Client: The target is the MobA/VirD2-like nuclease domain-containing protein from Bacteroidales.
Target sequence: MIAKILAKGSAADIAGYVMREFHDKEKYTADTWRVIDSDGILGNDYRRIVNSFDIGASLNKNISKPIGHISVSFDKSDLPRLTDDFMVLLAKEYMERMGIKDTQYLIVRHLETSSPHFHIVYNRVNLHGKAIDESNNFDKSHKATKAIKLKYGLTFSPKKKLYEDQQFGNF
Starting binder: NKIEKIEDEFLDIIEKIKKYGNSKEYKKRIARYLKRLMEKNWISKNLRRYAQILMIIIQRIFKKN

In silico complex, binder last:
């Protein structure tokens, strides 16, 4: 389990990426990705999802890049255990450990790659109009993925990958 | 179905807030509707969360006006 904290941005750009809105439709067919959970999101189409995030982000006008994006990948050997329901459980536990709570989110699984992975798309503006605390995020993320791997018996990366995670903060 | 109807009602509420946002009577009507909806045990967590966001938006418009 490796988490990469990706660039913040607009709902349009980030939801568009994870939902393959701007990608080659012949390569990225409907069976290469799916939404596996959400909260505070109205509808299931790109425009309604973007509008839902924009409505929540309107609670704080001082945040120019209101949408956070985290990619979470797993060792291929864990794939037999990685049902959608189990991935949702892992995603929610990761978000709790990161302090990502009381906000809108979208969890999207991608299926076209050799490594099982999902994306967390979340509103950095919570229900109270406050920005989610992002201090020490790389350290929190490293600790969160380690704790989750130990708790659920997930595969630890080869020594080289684990060493790289420690040096680069969970890319 | 019933959920799609509620979703369409929420989109309509957003549009009408833009047009009638200073009407105390409209805001009271929508706040009452959202509160009653959030008390239902059959609505999804998504709809409940979205209704909470709309309630907060409406309450902020009251404070500004």
């Amino acid at each position: 389990m490796i988490a990469k904290i990706l660039a913040k941005g607009s709902a349009a750009d980030i939801a568009g990426y994870v939902m393959r809105e701007f990608h080659d439709k012949e390569k990225y067919t409907a069976d290469t990705w799916r939404v596996i959970d959400s909260d505070g999101i109205l509808g299931n189409d790109y425009r309604r999802i973007v509008n839902s995030f924009d409505i929540g982000a309107s609670l704080n006008k001082n945040i120019s890049k209101p949408i956070g994006h985290i990619s979470v990948s797993f060792d291929k050997s864990d794939l037999p255990r990685l049902t959608d329901d189990f991935m949702v459980l892992l995603a929610k536990e990761y978000m709790e450990r990161m302090g990502i709570k009381d906000t809108q989110y979208l969890i999207v699984r991608h299926l076209e790659t050799s490594s099982p992975h999902f994306h967390i798309v979340y509103n950095r503006v919570n229900l109270h109009g406050k920005a989610i605390d992002e201090s020490n995020n790389f350290d929190k993320s490293h600790k969160a993925t380690k704790a989750i791997k130990l708790k659920y018996g997930l595969t630890f990366s080869p020594k080289k990958k684990l060493y790289e995670d420690q040096q680069f903060g969970n890319f | 179905n019933k959920i799609e109807k509620i979703e369409d009602e929420f989109l309509d509420i957003i549009e009408k807030i833009k047009k009638y946002g200073n009407s105390k009577e409209y805001k009271k009507r929508i706040a009452r509707y959202l509160k009653r909806l959030m008390e239902k045990n059959w609505i999804s967590k998504n709809l409940r969360r979205y209704a909470q966001i709309l309630m907060i938006i409406i309450q902020r418009i009251f404070k500004k006006n």
All structures here are computed models, and every effect on binding is likewise a calculation, not a laboratory measurement.

Client: The first trial combines I14A, N46G and I53K. In the binder's helix 1, Ile14 packs against the target's Ile55. In helix 3, Asn46 hydrogen-bonds to Ser38 and to the backbone from Ser38 to Ile41, while Ile53 rests on Gln104. Compared with the best design so far, which is still the start, does this version improve binding?

Consultant: No, predicted binding declines, and by a large margin. The model no longer places the binder reliably, so there are no new contacts to trust. Probably too much is lost at once: two greasy side chains and a hydrogen-bonding one. The start remains the best design so far.

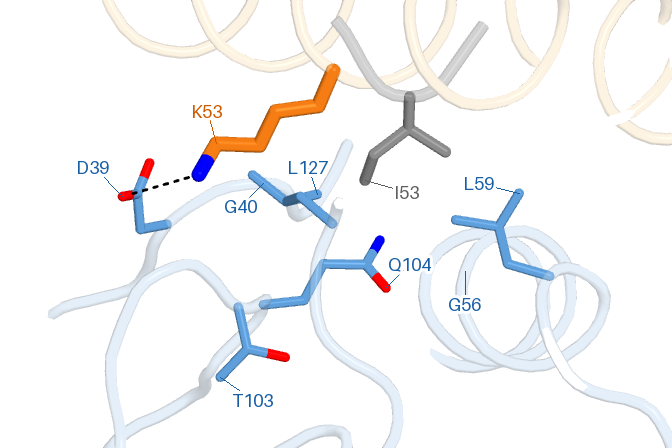
I53K, with the old side chain in gray, the new one in orange and target residues including Gln104 and Leu127 in blue. Dashes in these pictures mark polar contacts in a single prediction; some don't hold up in repeat predictions, and the text doesn't count them.

Client: Next come L11Y and Y50R. Leu11, in helix 1, packs on the target's Leu42. Tyr50, in helix 3, covers Leu42 and Ser52. What happens to binding?

Consultant: Binding is predicted to decrease, again by a large margin, and the modelled pose is unreliable. A likely reason is that Arg50 puts a charge where an aromatic ring covered Leu42, though L11Y shares the blame. The start stands.

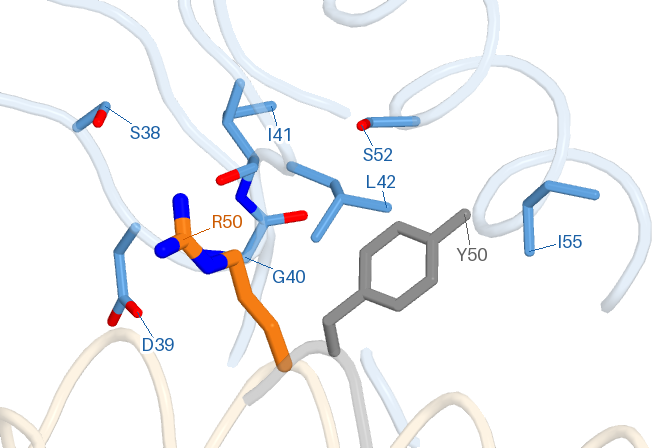
Y50R, laid onto the earlier design's pose, near the target's Leu42, Ser52 and Ile55.

Client: Now the acidic pair in helix 1: E7D and D8N. Glu7 packs on Leu42 and forms a salt bridge with the target's Arg48, and Asp8 forms another with the same arginine. Does this pair of mutations sacrifice binding strength?

Consultant: Yes, the model expects a plain loss. Asp7 still packs on Leu42 but no longer pairs with Arg48, and Asn8 offers only a hydrogen bond. Both salt bridges are gone, which probably leaves Arg48's positive charge less well answered. Neither mutation is kept.

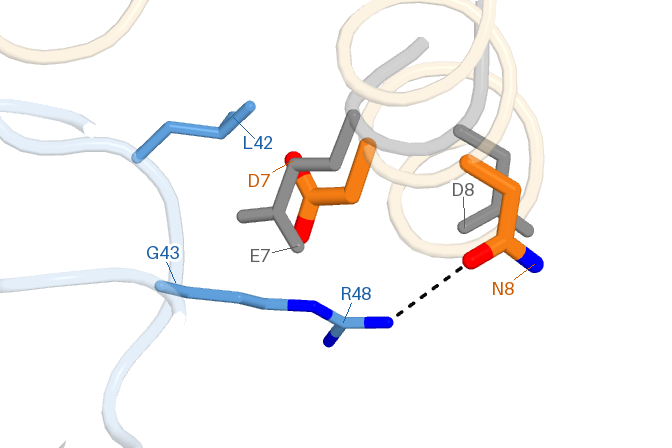
E7D and D8N beside the target's Leu42, Gly43 and Arg48.

Client: The fourth trial puts N46G, Y50R and I56K into helix 3. Asn46 supplies the hydrogen bonds along Ser38 to Ile41, Tyr50 covers Leu42 and Ser52, and Ile56 packs on Leu59 and Leu127. Would this variant bind more weakly than the best design so far, or more strongly?

Consultant: More weakly, by prediction, and the pose can't be trusted. Two new positive charges replace side chains that packed on leucines, a plausible cause, but the trial can't separate them from the loss of Asn46. The start is still the best design so far.

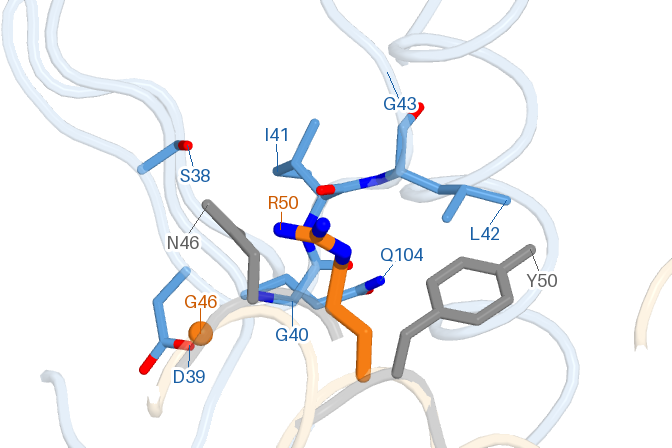
Y50R and N46G, laid onto the earlier design's pose, near the target's Ser38 to Gly43 and Gln104.

Client: Take I14A and N46G without I53K. The old contacts are Ile14 on Ile55, and Asn46's hydrogen bonds to Ser38 and the neighboring backbone. Is binding better than in the best design so far?

Consultant: No, a plain decline is predicted, with no dependable pose. Glycine has no side chain to make Asn46's hydrogen bonds, which may explain much of it. The comparison with the first trial is useful: adding I53K to this same pair makes the predicted loss larger, so Lys53 appears harmful in its own right. The start is unchanged.

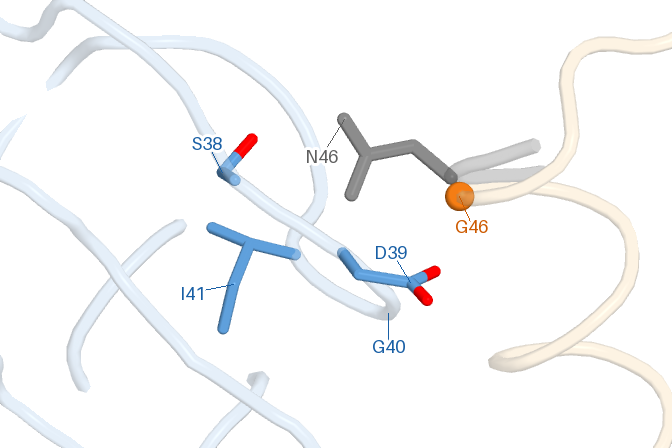
N46G beside the target's Ser38, Asp39, Gly40 and Ile41.

Client: Then K45T with Y50R. Lys45, in helix 3, forms a salt bridge with the target's Asp37, hydrogen-bonds to Tyr105 and the backbone of Ser38, and packs on Asp39, although Lys92 sits close by with the same charge. Tyr50 still covers Leu42 and Ser52. What happens to binding?

Consultant: Binding is predicted to fall sharply, and the model finds no dependable placement. Threonine is uncharged, so it can't replace the salt bridge with Asp37. Arg50 is present too, so the damage can't be assigned to either mutation alone. Neither goes forward.

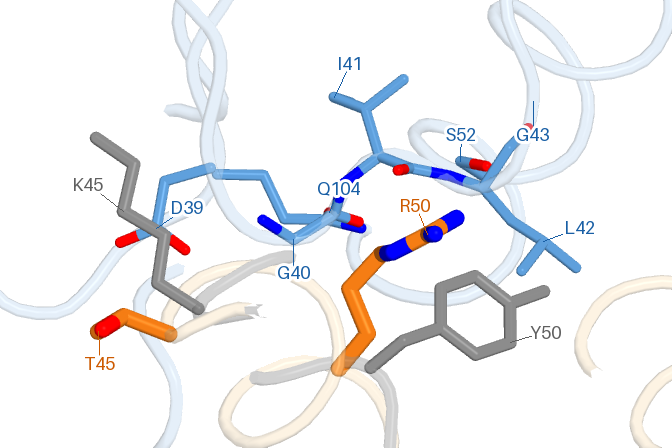
Y50R and K45T, laid onto the earlier design's pose, near the target's Asp39 to Gly43, Ser52 and Gln104.

Client: Next, I14A with Y50F. Ile14 packs on Ile55, and Tyr50 on Leu42 and Ser52. Does this combination sacrifice binding strength?

Consultant: No, strength is predicted to improve plainly. Ala14 still touches Ile55, and Phe50 keeps Leu42 and Ser52 while adding Ile55. Leu11 also gains contact with Arg48 and Asn51. There are costs: Glu7 loses its salt bridge with Arg48, and Asn46 its hydrogen bond to the backbone of Ser38. Perhaps a ring without a hydroxyl suits this greasy patch better, but the two mutations aren't separated. Both carry forward, making this the best design so far.

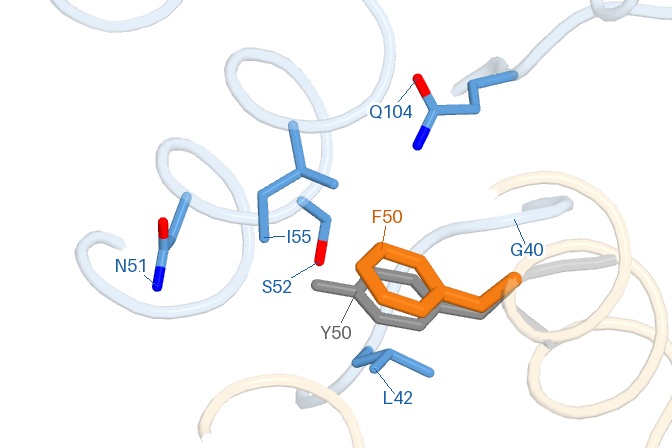
Y50F near the target's Leu42, Ser52, Ile55 and Gln104.

Client: On that new background, consider L54M, I61L and K64Q, all in helix 3. None of the three old residues has a steady contact with the target. Would the variant bind more weakly or more strongly?

Consultant: More weakly, the model predicts, by a plain margin. Met54 just grazes Ile55, while Leu61 and Gln64 touch nothing steadily. Elsewhere, Asp8 gains a salt bridge with the target's Arg47. The contacts don't explain the decline. The best design so far keeps Leu54, Ile61 and Lys64.

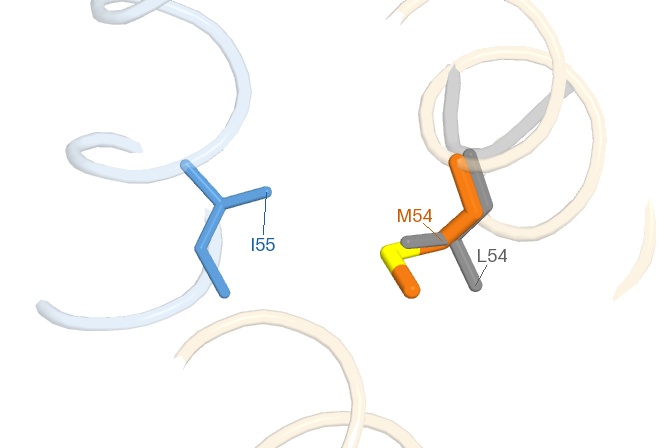
L54M beside the target's Ile55.

Client: Now D8E and L11I in helix 1, with I56A in helix 3. Asp8 forms a salt bridge with Arg48, Leu11 packs on Leu42, Arg48 and Asn51, and Ile56 packs on Leu59 and Leu127. Is binding better than in the best design so far?

Consultant: Yes, a plain improvement is predicted. Oddly, most of the direct contacts shrink. Glu8 only grazes Arg48, Ile11 keeps just Leu42, and Ala56 keeps just Leu59. Ile53 also loses Leu127, while Arg49 gains Asp102. The contacts don't account for the gain, and no single mutation can claim it. All three carry forward into the best design so far.

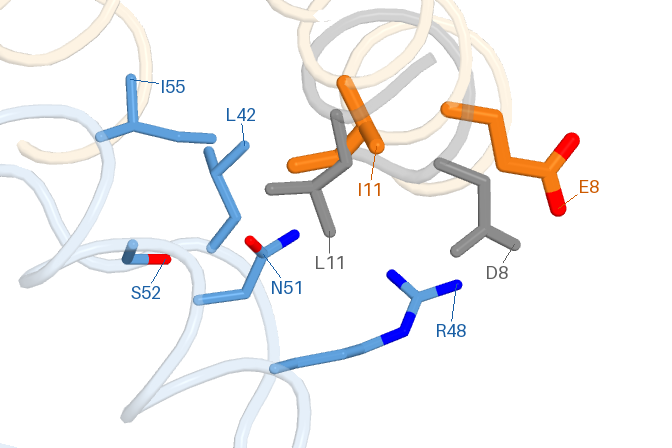
L11I and D8E near the target's Leu42, Arg48, Asn51 and Ile55.

Client: From there, I11Y, I53K and R60T. Ile11 packs on Leu42, and Ile53 on Gln104. Arg60, near the end of helix 3, packs on Leu59 and hydrogen-bonds to its backbone. What happens to binding?

Consultant: Binding is predicted to drop by a large margin, with the binder no longer placed reliably. Lys53 again brings charge to a spot held by a greasy side chain, a likely contributor, but three mutations changed together. None is kept.

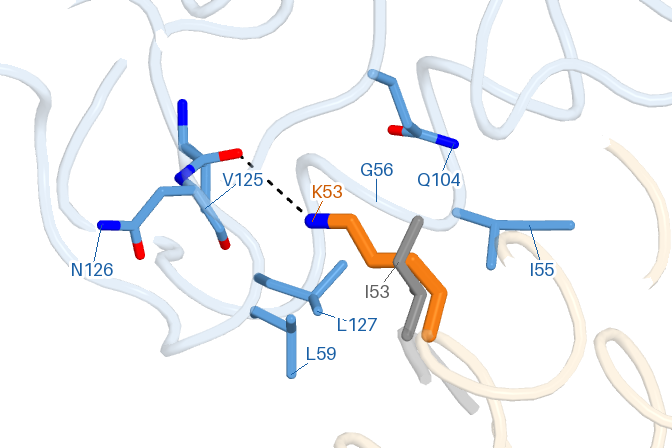
I53K near the target's Ile55, Leu59, Gln104 and Leu127.

Client: The next pair is R49I and R60W, both in helix 3. Arg49 forms a salt bridge with the target's Asp39 and packs on Asp39, Gly40, Asp102 and Leu127. Arg60 holds Leu59. Does this pair sacrifice binding strength?

Consultant: Yes, and heavily, according to the prediction. Ile49 still packs on Asp39, Gly40 and Leu127, but it can't form the salt bridge, a probable reason for part of the loss. Trp60 makes no steady contact. Nearby, Lys45 loses its hydrogen bonds to Tyr105 and Ser38's backbone, though Ile53 gains packing on Ile55 and Leu127. The best design so far keeps both arginines.

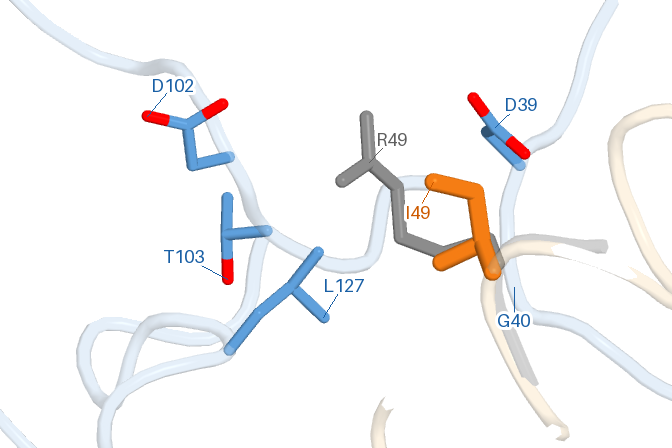
R49I near the target's Asp39, Gly40, Asp102 and Leu127.

Client: What about R60T with K64Q? Arg60 packs on Leu59 and hydrogen-bonds to its backbone, while Lys64 has no steady contact. Would this variant be weaker than the best design so far, or stronger?

Consultant: Probably neither; the two are predicted to be roughly equal. Thr60 only brushes Leu59, and Gln64 touches nothing steadily. Arg60's contacts, at the edge of the interface, may therefore contribute little. With no gain, the best design so far stays as it is.

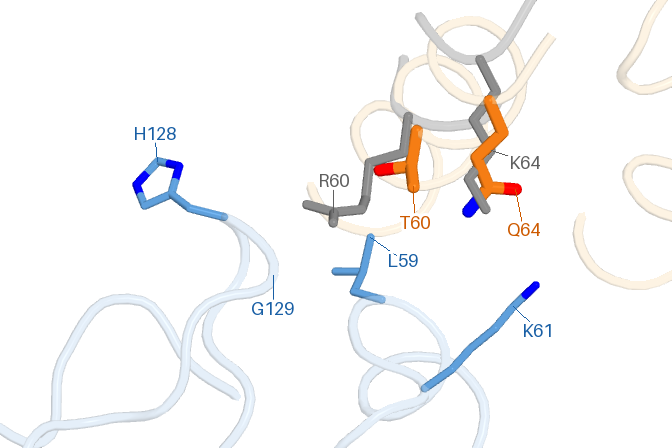
R60T and K64Q near the target's Leu59, Lys61, His128 and Gly129.

Client: Next, A14N in helix 1 and L54I in helix 3. Ala14 packs on Ile55, and Leu54 grazes the same residue. Is binding better than in the best design so far?

Consultant: No, a plain decline is predicted. Asn14 still packs on Ile55, Ile54 still grazes it, and Ile53 now reaches it too, but Ile11 loses Leu42. A polar side chain against greasy Ile55 may be a poor match, though L54I could also matter. Both mutations are dropped.

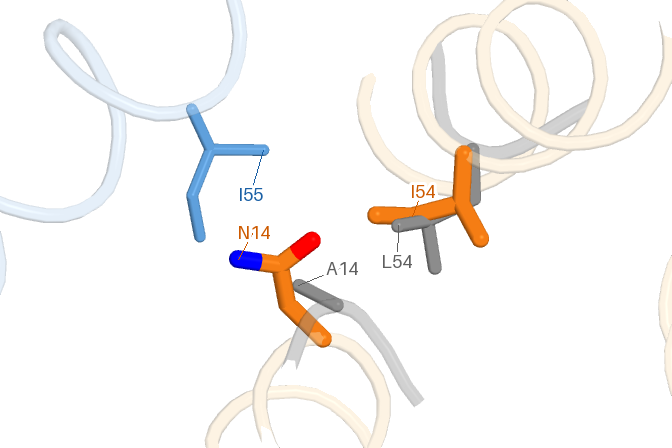
A14N and L54I around the target's Ile55.

Client: Then E9M, E15M and K64Q: two glutamates in helix 1 and the lysine near the end of helix 3. None has a steady contact with the target. What happens to binding?

Consultant: Binding is predicted to decrease plainly, yet the replacements touch nothing steadily either, so the contacts offer no explanation. K64Q was also present in the roughly equal R60T variant, which shifts suspicion toward the methionines without proving it. The best design so far keeps all three original residues.

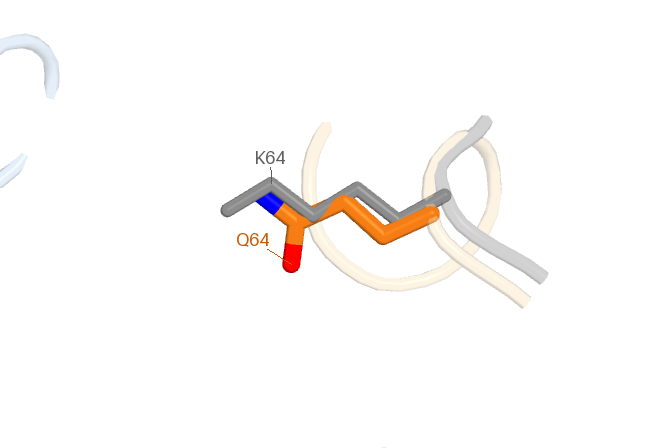
K64Q, with no target residue close enough to be drawn.

Client: Now L54M, I57V and R60Q, all in helix 3. Leu54 grazes Ile55, Ile57 packs on Leu59, and Arg60 packs on Leu59 and hydrogen-bonds to its backbone. Does this set sacrifice binding strength?

Consultant: Yes, by a large predicted margin, although the contacts look healthy. Met54 packs more fully on Ile55, Val57 keeps Leu59, Gln60 keeps both of Arg60's interactions, and Phe50 adds Gly40. Nothing in those contacts explains the loss. None of the set is adopted.

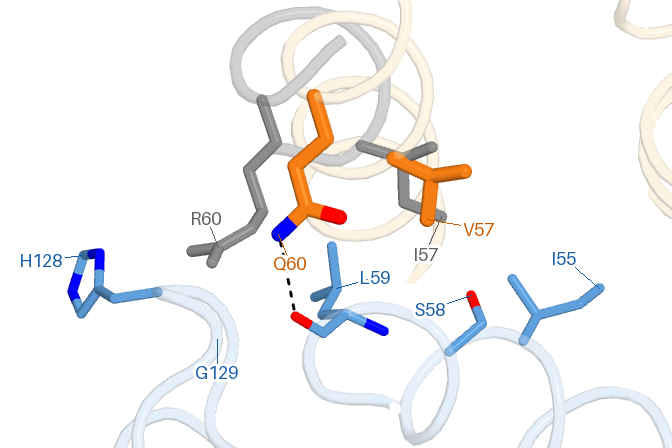
R60Q and I57V near the target's Ile55, Ser58, Leu59 and His128.

Client: And I11Y with L54M and K64Q? Ile11 packs on Leu42, Leu54 grazes Ile55, and Lys64 has no steady contact. Would this one be weaker or stronger?

Consultant: Weaker, most likely, and by a large margin in the prediction. Tyr11 hydrogen-bonds to the backbone of Leu42 and packs on Arg48 and Asn51, but gives up its packing on Leu42. The larger, more polar side chain may fit this spot poorly, though L54M is also present. Met54 still only grazes Ile55, and Gln64 touches nothing steadily. The best design so far is unchanged.

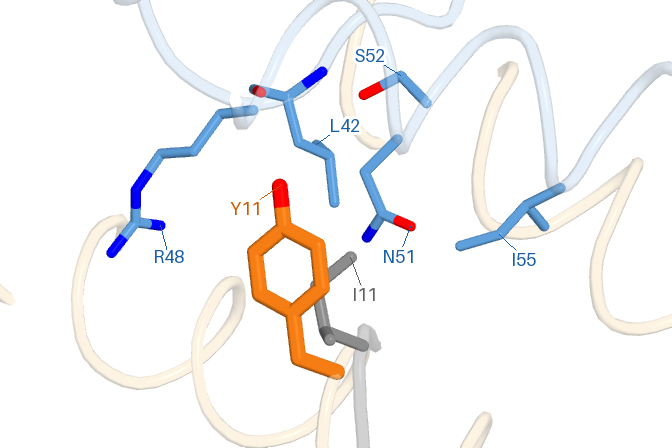
I11Y near the target's Leu42, Arg48, Asn51 and Ile55.

Client: Which design is best overall?

Consultant: The one carrying D8E, L11I, I14A, Y50F and I56A. It is predicted to bind far better than the start.
Final binder: NKIEKIEEEFIDIAEKIKKYGNSKEYKKRIARYLKRLMEKNWISKNLRRFAQILMAIIQRIFKKN

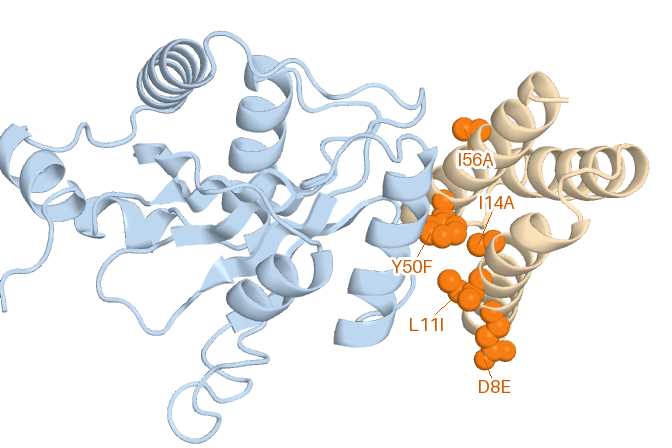
The whole final complex, with the target in pale blue, the binder in pale orange and the changed side chains as orange spheres.

Client: What does this target want from a binder?

Consultant: The predictions favor a greasy center with polar and charged anchors around it. At the center, position 50 suits phenylalanine against Leu42, Ser52 and Ile55; arginine there appears only in losing sets. Position 11 favors leucine or isoleucine on Leu42, as every set with tyrosine loses heavily. Position 14 accepts small alanine beside Ile55, while asparagine looks doubtful. Position 53 should stay isoleucine, since lysine deepens the loss when added to an otherwise identical pair. Position 56 tolerates alanine, while lysine appears only in a losing set.

Around that center, keep Lys45 for Asp37, Asn46 for the Ser38 to Ile41 stretch, and Arg49 for Asp39. Their replacements all lose, though always in company. Acidic residues at 7 and 8 suit Arg48, and glutamate at 8 is acceptable.

Contacts aren't the whole story. Changes to Leu54 accompany losses every time, despite its slight contact, so leaving it alone is prudent. Position 60 seems more forgiving, at least toward threonine. Above all, avoid placing positive charge in the greasy center or stripping away the side chains that anchor its edge.